# Designing a Binder for a RelE Toxin, One Mutation at a Time

## The target and its site

The target is RelE, the toxin half of a bacterial toxin-antitoxin pair, here from Betaproteobacteria. RelE toxins are known for cutting messenger RNA on the ribosome.

Target sequence: MPKRTAPSKAASTAAPPVAEARVFKTAWFARAARKRGITDPELCKAMKEVMEGKADPLGGGVWKKRLNDNMDRSIIAAKGEKNWIFMFLFMKKDRENIDKAEETHFKKLAGSYALLTPAAITALLKSSDFVEICHEEC

The site is a mix of grease and positive charge. One target helix offers W28, R31, K35 and R36. Further helical stretches add H105, K108, L109, S112, Y113 and L116 nearby, a strand brings F88 to F90, and R95 and D129 sit in loops.

The binder is a 65-residue, three-helix minibinder.

Starting design: PDEEFLEAFLEKNDSEEARELFRLFREIYEFLRRAAERNGDDEEDVREAKRHVYSLLRALLDSLR

A model of the two together, with the target as the first chain:
């Protein structure tokens, strides 16, 4: 028998690559979410939908997602290789959308997150500048 | 205050990569400050944005060493 059955390791390409994904919010984002009553379960649902492509891609690993409950709040998230970071929260009452200059800078910020090593992420968690959420995506 | 932090770091670790990161993060900080102001954020919110920028910059600079 040829050894072609090795590709049957489909488990490593399981439908939810999300299983290896880590989700973070910055301390800055966490404060904004707390002030607006947005809970971690709500954020995790939103990020899962972002990971499924159910959000607006802005390019450069940057995504915009309207929160499902009433569409008056939007988040900006960054995708790295396996890390997803909530970067920014805005309300419809303050602005309809982000502008082109803001889009450009979020892409630069997302690029910076993509450079973070596992050791750097660990340091940010220890200093509480990152908060990891969605540990058990039940 | 940014100039003092930059000078102290560069005294020990001057490189083109470090200088590029400092330029980038100055730009990102100004952007985040303006974005927070447009959201009607208070002084503490702006301080958290600044803390985030410096923490991220520090983590990336440490990775260069």
């Amino acid at each position: 028998m040829p050894k072609r059955t090795a590709p049957s390791k489909a488990a490593s390409t399981a439908a939810p690559p999300v299983a290896e994904a880590r989700v973070f919010k910055t301390a800055w984002f966490a404060r904004a979410a707390r002030k607006r009553g947005i809970t971690d379960p709500e954020l995790c649902k939103a990020m899962k939908e972002v990971m499924e492509g159910k959000a607006d891609p802005l390019g450069g690993g940057v995504w915009k997602k309207r929160l499902n409950d009433n569409m008056d709040r939007s988040i900006i998230a960054a995708k790295g290789e396996k890390n997803w970071i909530f970067m920014f929260l805005f309300m419809k009452k303050d602005r309809e959308n982000i502008d082109k200059a803001e889009e450009t800078h979020f892409k630069k910020l997302a690029g910076s997150y993509a450079l973070l090593t596992p050791a750097a992420i660990t340091a940010l968690l220890k200093s509480s500048d990152f908060v990891e959420i969605c540990h058990e995506e039940c | 205050p940014d100039e003092e932090f930059l000078e102290a770091f560069l005294e020990k670790n001057d490189s083109e990569e470090a200088r590029e990161l400092f330029r980038l993060f100055r730009e990102i900080y100004e952007f985040l400050r303006r974005a927070a102001e447009r959201n009607g954020d208070d002084e503490e919110d702006v301080r958290e944005a600044k803390r985030h920028v410096y923490s991220l910059l520090r983590a990336l600079l440490d990775s260069l060493r």

Its contacts come from helix 2, helix 3 and the loop between them. L24, F25, I28, F31 and L32 supply hydrophobic surface on helix 2, as do L56 and L60 on helix 3. Acidic residues, including E27, D41, D42 and D45, face the target's lysines and arginines.

The structures are all models, and every outcome below is a computed shift in binding, not one observed in an experiment. Each round mutates the parent, meaning the best design so far.

## Across helix 2, the loop and helix 3

Round 1 tested L56Y, in the second half of helix 3. It is predicted to be harmful, so the parent stayed. L56 had packed on the target's Y113 and L116. Y56 kept both, reached L124 and F130, and hydrogen-bonded to S112. Meanwhile, the binder's E27 lost its hydrogen bond to H105, and N39 lost one to R95. A bulkier, more polar ring may have cost more at its neighbors than it gained locally.

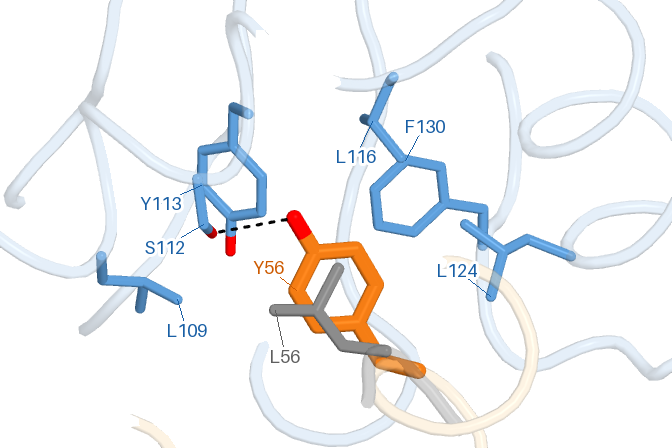
L56Y in close-up, with the old side chain in gray, the new one in orange, and target residues L109, S112, Y113, L116, L124 and F130 in blue. Throughout, dashed lines are the polar contacts of just the one model drawn; only those that persist from model to model count as bonds in the text.

Round 2 combined E27A on helix 2 with D41M and D42E in the loop. Predicted binding was reduced, and the parent was kept. E27 had bridged to K108 and hydrogen-bonded to H105; A27 could do neither. M41 gave up a salt bridge with R36 to pack on W28, while E42 kept K35 but lost R31. Less negative charge against a basic surface is a likely cause, though the three mutations cannot be separated.

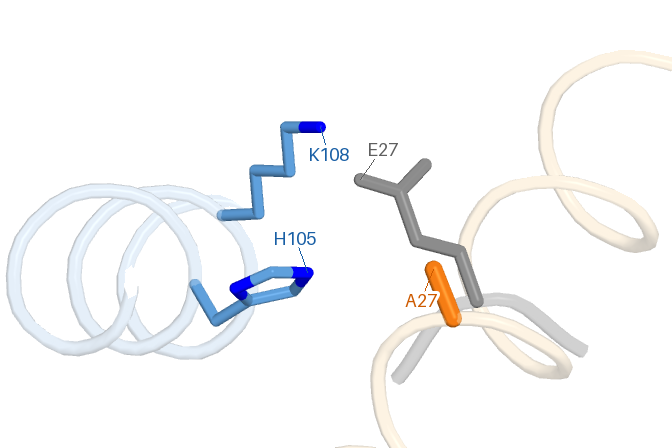
E27A beside target residues H105 and K108.

Round 3 was R51K, midway along helix 3. Predicted binding was essentially unchanged, and the parent stood. R51 had formed a salt bridge with D129 and a hydrogen bond to the backbone of S127, whereas K51 only grazed D129. Those contacts probably contributed little overall.

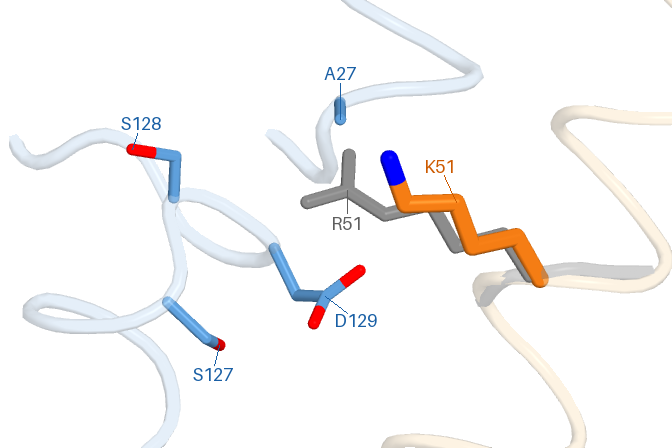
R51K near target residues A27, S127, S128 and D129.

Round 4 brought together R38E, at the end of helix 2, with A49V and A59V on helix 3. The set is predicted to be harmless but no improvement, so it was not carried forward. R38 had paired with D99 and E102 while sitting close to R95, a like charge. E38 reversed the pattern, pairing with R95 but crowding E102. V49 still packed on W28, and V59 added A120 to the contact with L124. The charge swap looks like an even trade.

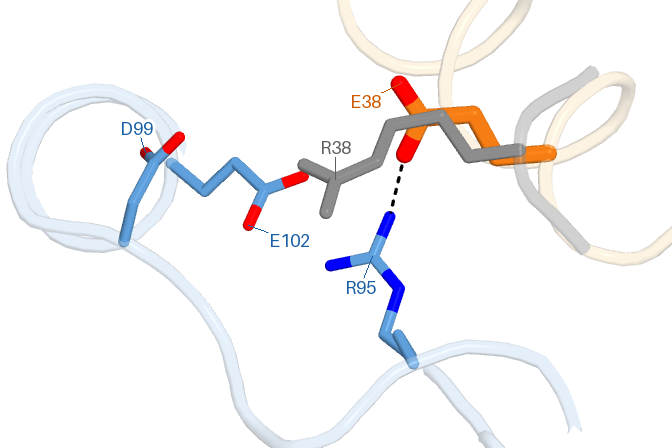
R38E among target residues R95, D99 and E102.

Round 5 joined F25Y and E27R on helix 2 with N39S in the loop. Predicted binding was reduced, leaving the parent in place. Y25 still packed on S112 and gained a hydrogen bond to it. R27, however, put a positive charge near K108 where E27 had made a salt bridge. S39 touched its surroundings only lightly, losing N39's hydrogen bonds to R95 and the backbone of L89. Repulsion at K108 is a plausible contributor, but the round does not isolate it.

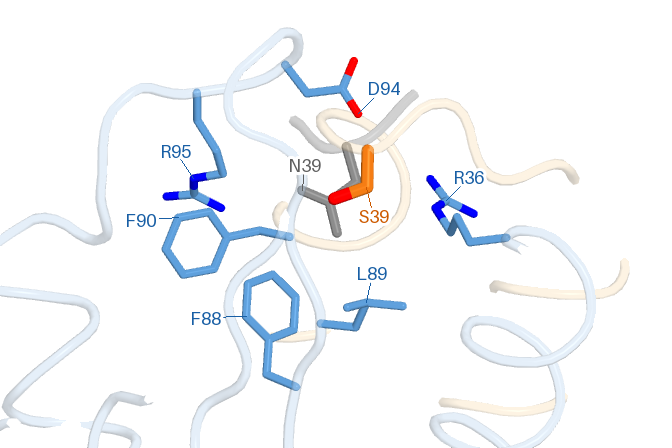
N39S with target residues R36, F88, L89, F90, D94 and R95.

## W28 and the end of helix 3

Round 6 paired A36I, late in helix 2, with S63Q, near the end of helix 3. The pair is predicted to be helpful, and it became the new parent. A36 had only brushed W28, but I36 packed firmly against it. S63 had made slight contact with T117 and A120; Q63 packed on T117 and hydrogen-bonded to it and to the backbone of L115 and T117. More buried grease at one end and more hydrogen bonding at the other could both help, in unknown shares.

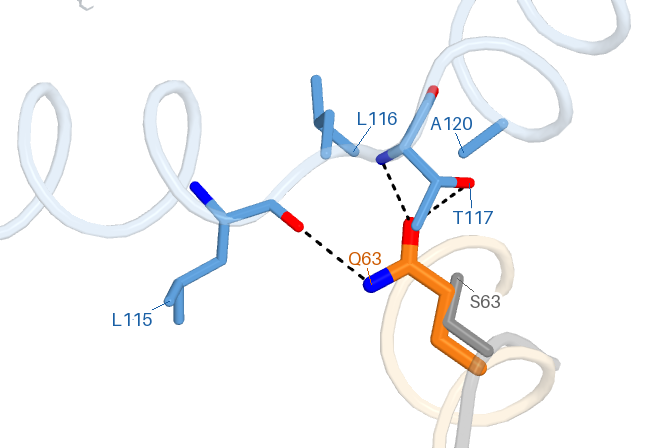
S63Q with target residues L115, L116, T117 and A120.

Round 7 tried A35M on helix 2 together with E48V on helix 3. Predicted binding was about the same, and the parent was retained. A35 had packed on F88, and M35 extended that contact to F90, E102 and F106. V48 kept W28 and added A27. On the other side of the ledger, R38 lost its salt bridge with D99, which may have offset the new packing.

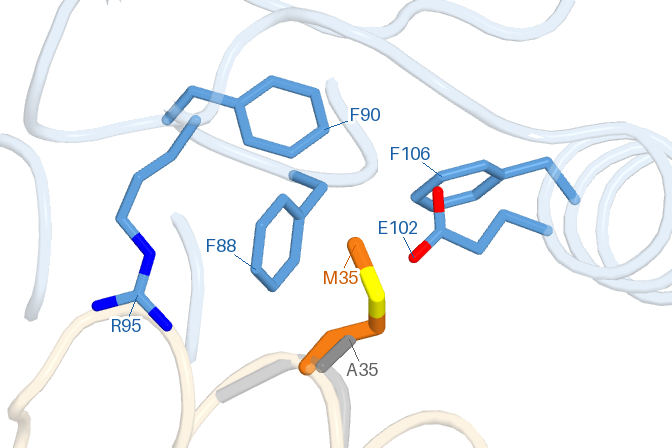
A35M with target residues F88, F90, R95, E102 and F106.

Round 8 tested A59V alone, on the second half of helix 3. The mutation is predicted to be harmless, with no gain to carry forward. A59 had skimmed L116 and A120, while V59 packed on A120 and L124. The added hydrophobic contact was evidently too small to matter in the prediction.

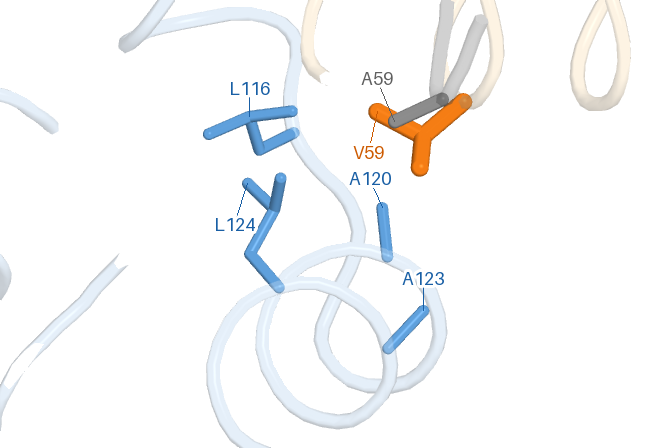
A59V with target residues L116, A120, A123 and L124.

## The loop and its neighbors

Round 9 combined A35M and R38E, both late in helix 2, with D41Y in the loop. Predicted binding was improved, and all three mutations entered the parent. M35 again spread over F88, F90, E102 and F106. E38 removed a positive charge from beside R95, at the cost of salt bridges with D99 and E102. D41 had paired with K35 and R36; Y41 instead packed on W28, A32 and M91, and its side chain hydrogen-bonded to the backbone of L89. A broad aromatic ring suits this greasy patch, though the gain belongs to the set.

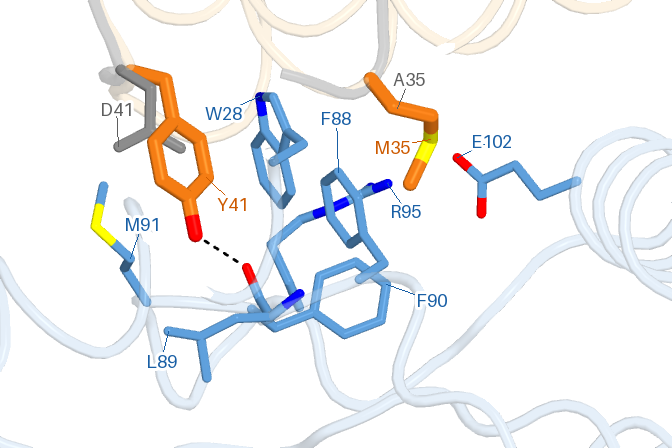
A35M and D41Y with target residues W28, F88, L89, F90, M91, R95 and E102.

Round 10 put A49M, L56G and Q63N together on helix 3. Predicted binding fell sharply, and the parent was kept. M49 gained packing on W28, but G56 gave up L56's hold on Y113 and L116. N63 kept a hydrogen bond to T117 but lost those to the backbone of L115 and T117. Y41 also came away from W28. Removing a hydrophobic side chain from a greasy surface is a likely part of the loss, but not a proven one.

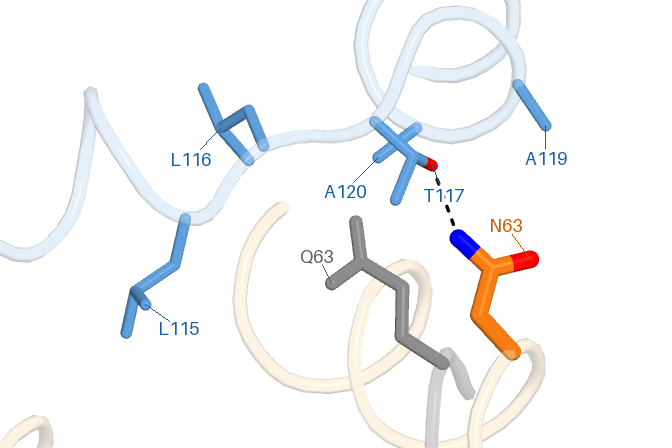
Q63N with target residues L115, L116, T117, A119 and A120.

Round 11 paired L32I on helix 2 with A49E on helix 3. This too is predicted to be strongly harmful, so neither mutation was kept. I32 still packed on L109, E49 packed on W28 where A49 had hardly reached, and E38 gained a salt bridge with R95. The contacts do not explain so large a drop.

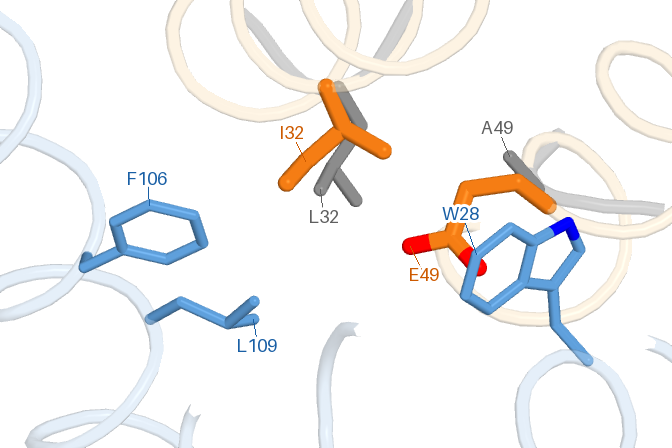
L32I and A49E with target residues W28, F106 and L109.

Round 12 made a single change in the loop, N39S. It is predicted to be helpful, and S39 joined the parent. N39 had packed on F90 and hydrogen-bonded to R95. S39 kept the bond to R95, packed on F88, and made a hydrogen bond to R36 through its own backbone. Nearby, E38 gained a salt bridge with R95, and Y41 packed on R36. The smaller polar side chain may let the loop settle better beside the current neighbors, unlike in round 5, when the surroundings differed and two other mutations came along.

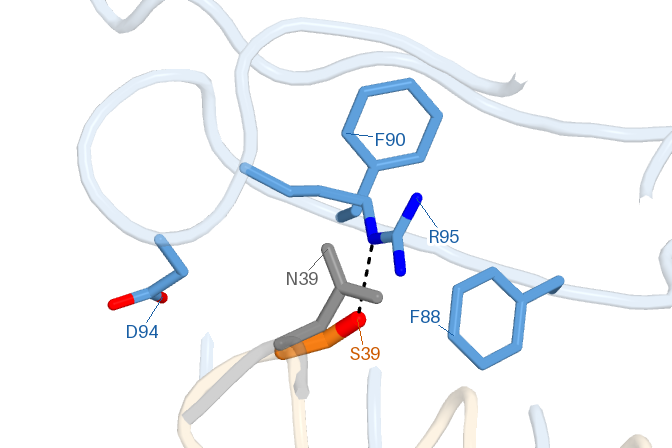
N39S with target residues F88, F90, D94 and R95.

## The charged edge and helix 1

Round 13 tested E27Y by itself on helix 2. Predicted binding was reduced, so E27 remained in the parent. Y27 still packed on H105 and K108 and still hydrogen-bonded to H105. What it could not replace was the salt bridge with K108, the most direct explanation, although S39 also lost contacts with R36 and F88.

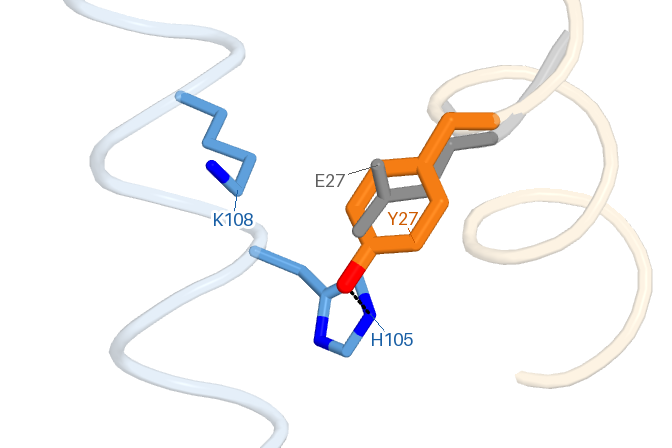
E27Y beside target residues H105 and K108.

Round 14 was L6R, on helix 1. It is predicted to be harmless, and the parent did not change. Neither L6 nor R6 steadily touched the target, which fits the flat result.

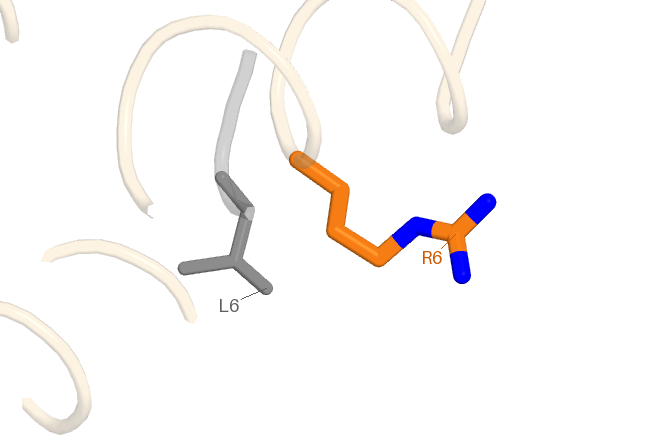
L6R on helix 1, with no target residue close enough to be drawn.

Round 15 returned to helix 3 with E48V alone. Predicted binding held level, and the parent stayed. E48 had only grazed W28, whereas V48 packed on W28 and R31. S39 lost its backbone hydrogen bond to R36, so small gains and losses may have balanced.

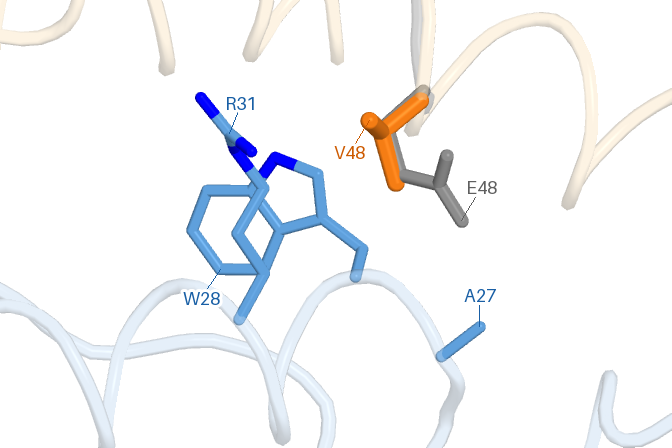
E48V with target residues A27, W28 and R31.

Round 16 joined A8E on helix 1 with H52Q on helix 3. The pair is predicted to be neutral and was not adopted. Position 8 had no steady contact either way. H52 had packed on T26 and Y113 and hydrogen-bonded to Y113; Q52 kept that bond and added one to T26, but no longer packed on Y113. One polar side chain seems to stand in for the other.

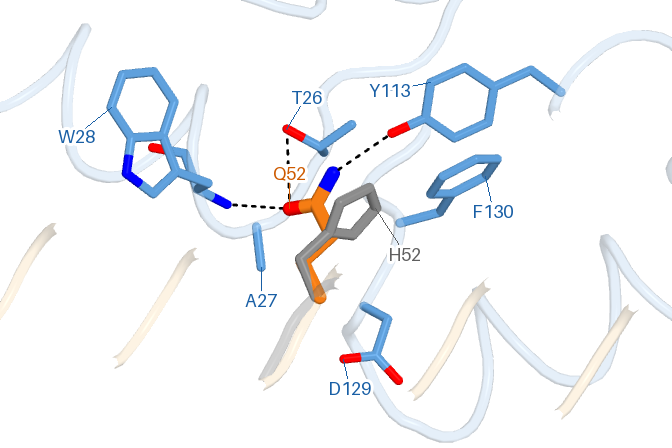
H52Q with target residues T26, A27, W28, Y113, D129 and F130.

Round 17 combined K12E on helix 1, D14P in the loop after it, and A59V on helix 3. Predicted binding was again unchanged, as was the parent. Positions 12 and 14 lay away from the target, and V59 repeated its packing on A120 and L124, while L60 lost contact with S112.

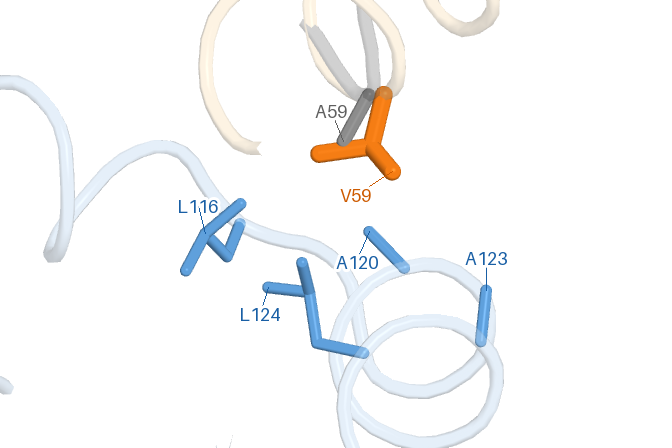
A59V with target residues L116, A120, A123 and L124.

Round 18 set F25E on helix 2 beside D42E in the loop and D45E on helix 3. The trio is predicted to be harmless, without the improvement needed to replace the parent. E25 exchanged packing on S112 for a hydrogen bond. E42 weakened the contact with K35, but E45 kept its salt bridges with R31 and K35. Preserving the negative charge at 45 may have helped hold the balance.

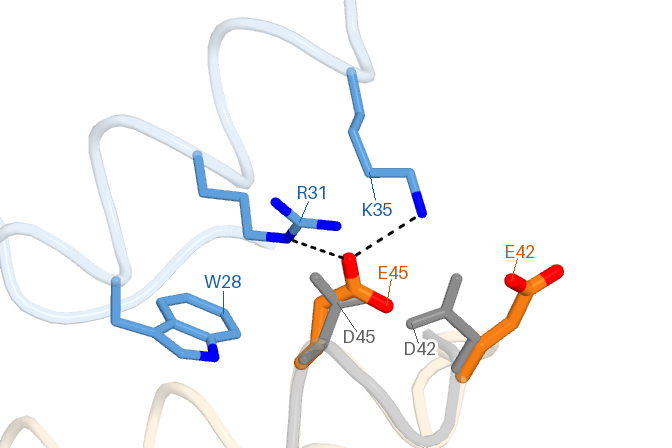
D45E and D42E with target residues W28, R31 and K35.

## What this target wants from a binder

The best design is therefore the parent set in round 12, carrying A35M, A36I, R38E, N39S, D41Y and S63Q. Its predicted binding is far better than that of the starting design.

Final design: PDEEFLEAFLEKNDSEEARELFRLFREIYEFLRRMIEESGYDEEDVREAKRHVYSLLRALLDQLR

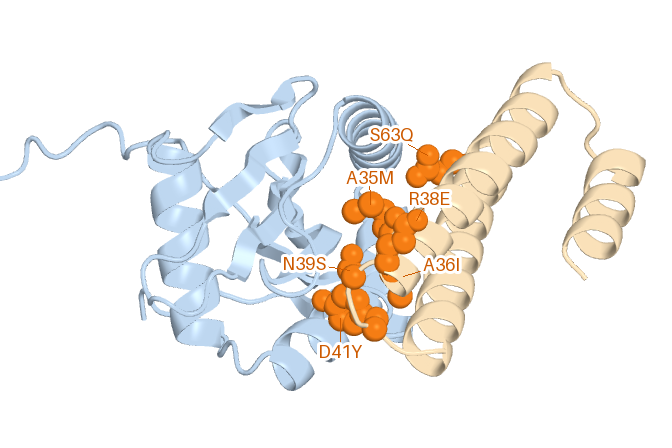
The whole final complex, with the target in pale blue, the binder in pale orange, and the side chains that differ from the start as orange spheres.

The predictions favor an acid at position 27, facing K108 and H105: alanine and arginine lost ground in combinations, and tyrosine did so alone. They also favor leucine at 56 against Y113 and L116. Tyrosine was worse there by itself, and glycine was part of a much worse set.

Around W28 and F88, they favor larger hydrophobic side chains at 35 and 36 and an aromatic one at 41, with a small polar serine at 39 between them and R95. The serine helped alone in the later parent; the others earned their places in groups. Glutamine at 63, reaching the T117 loop, also arrived with a partner.

Positions 48 and 59 tolerated valine, 51 tolerated lysine, and helix 1 appears free to vary where it was tested. The changes to treat with caution are losing the negative charge near K108, trimming or adding polarity at 56, and altering 32 and 49 together, where the cause of the loss remains unclear.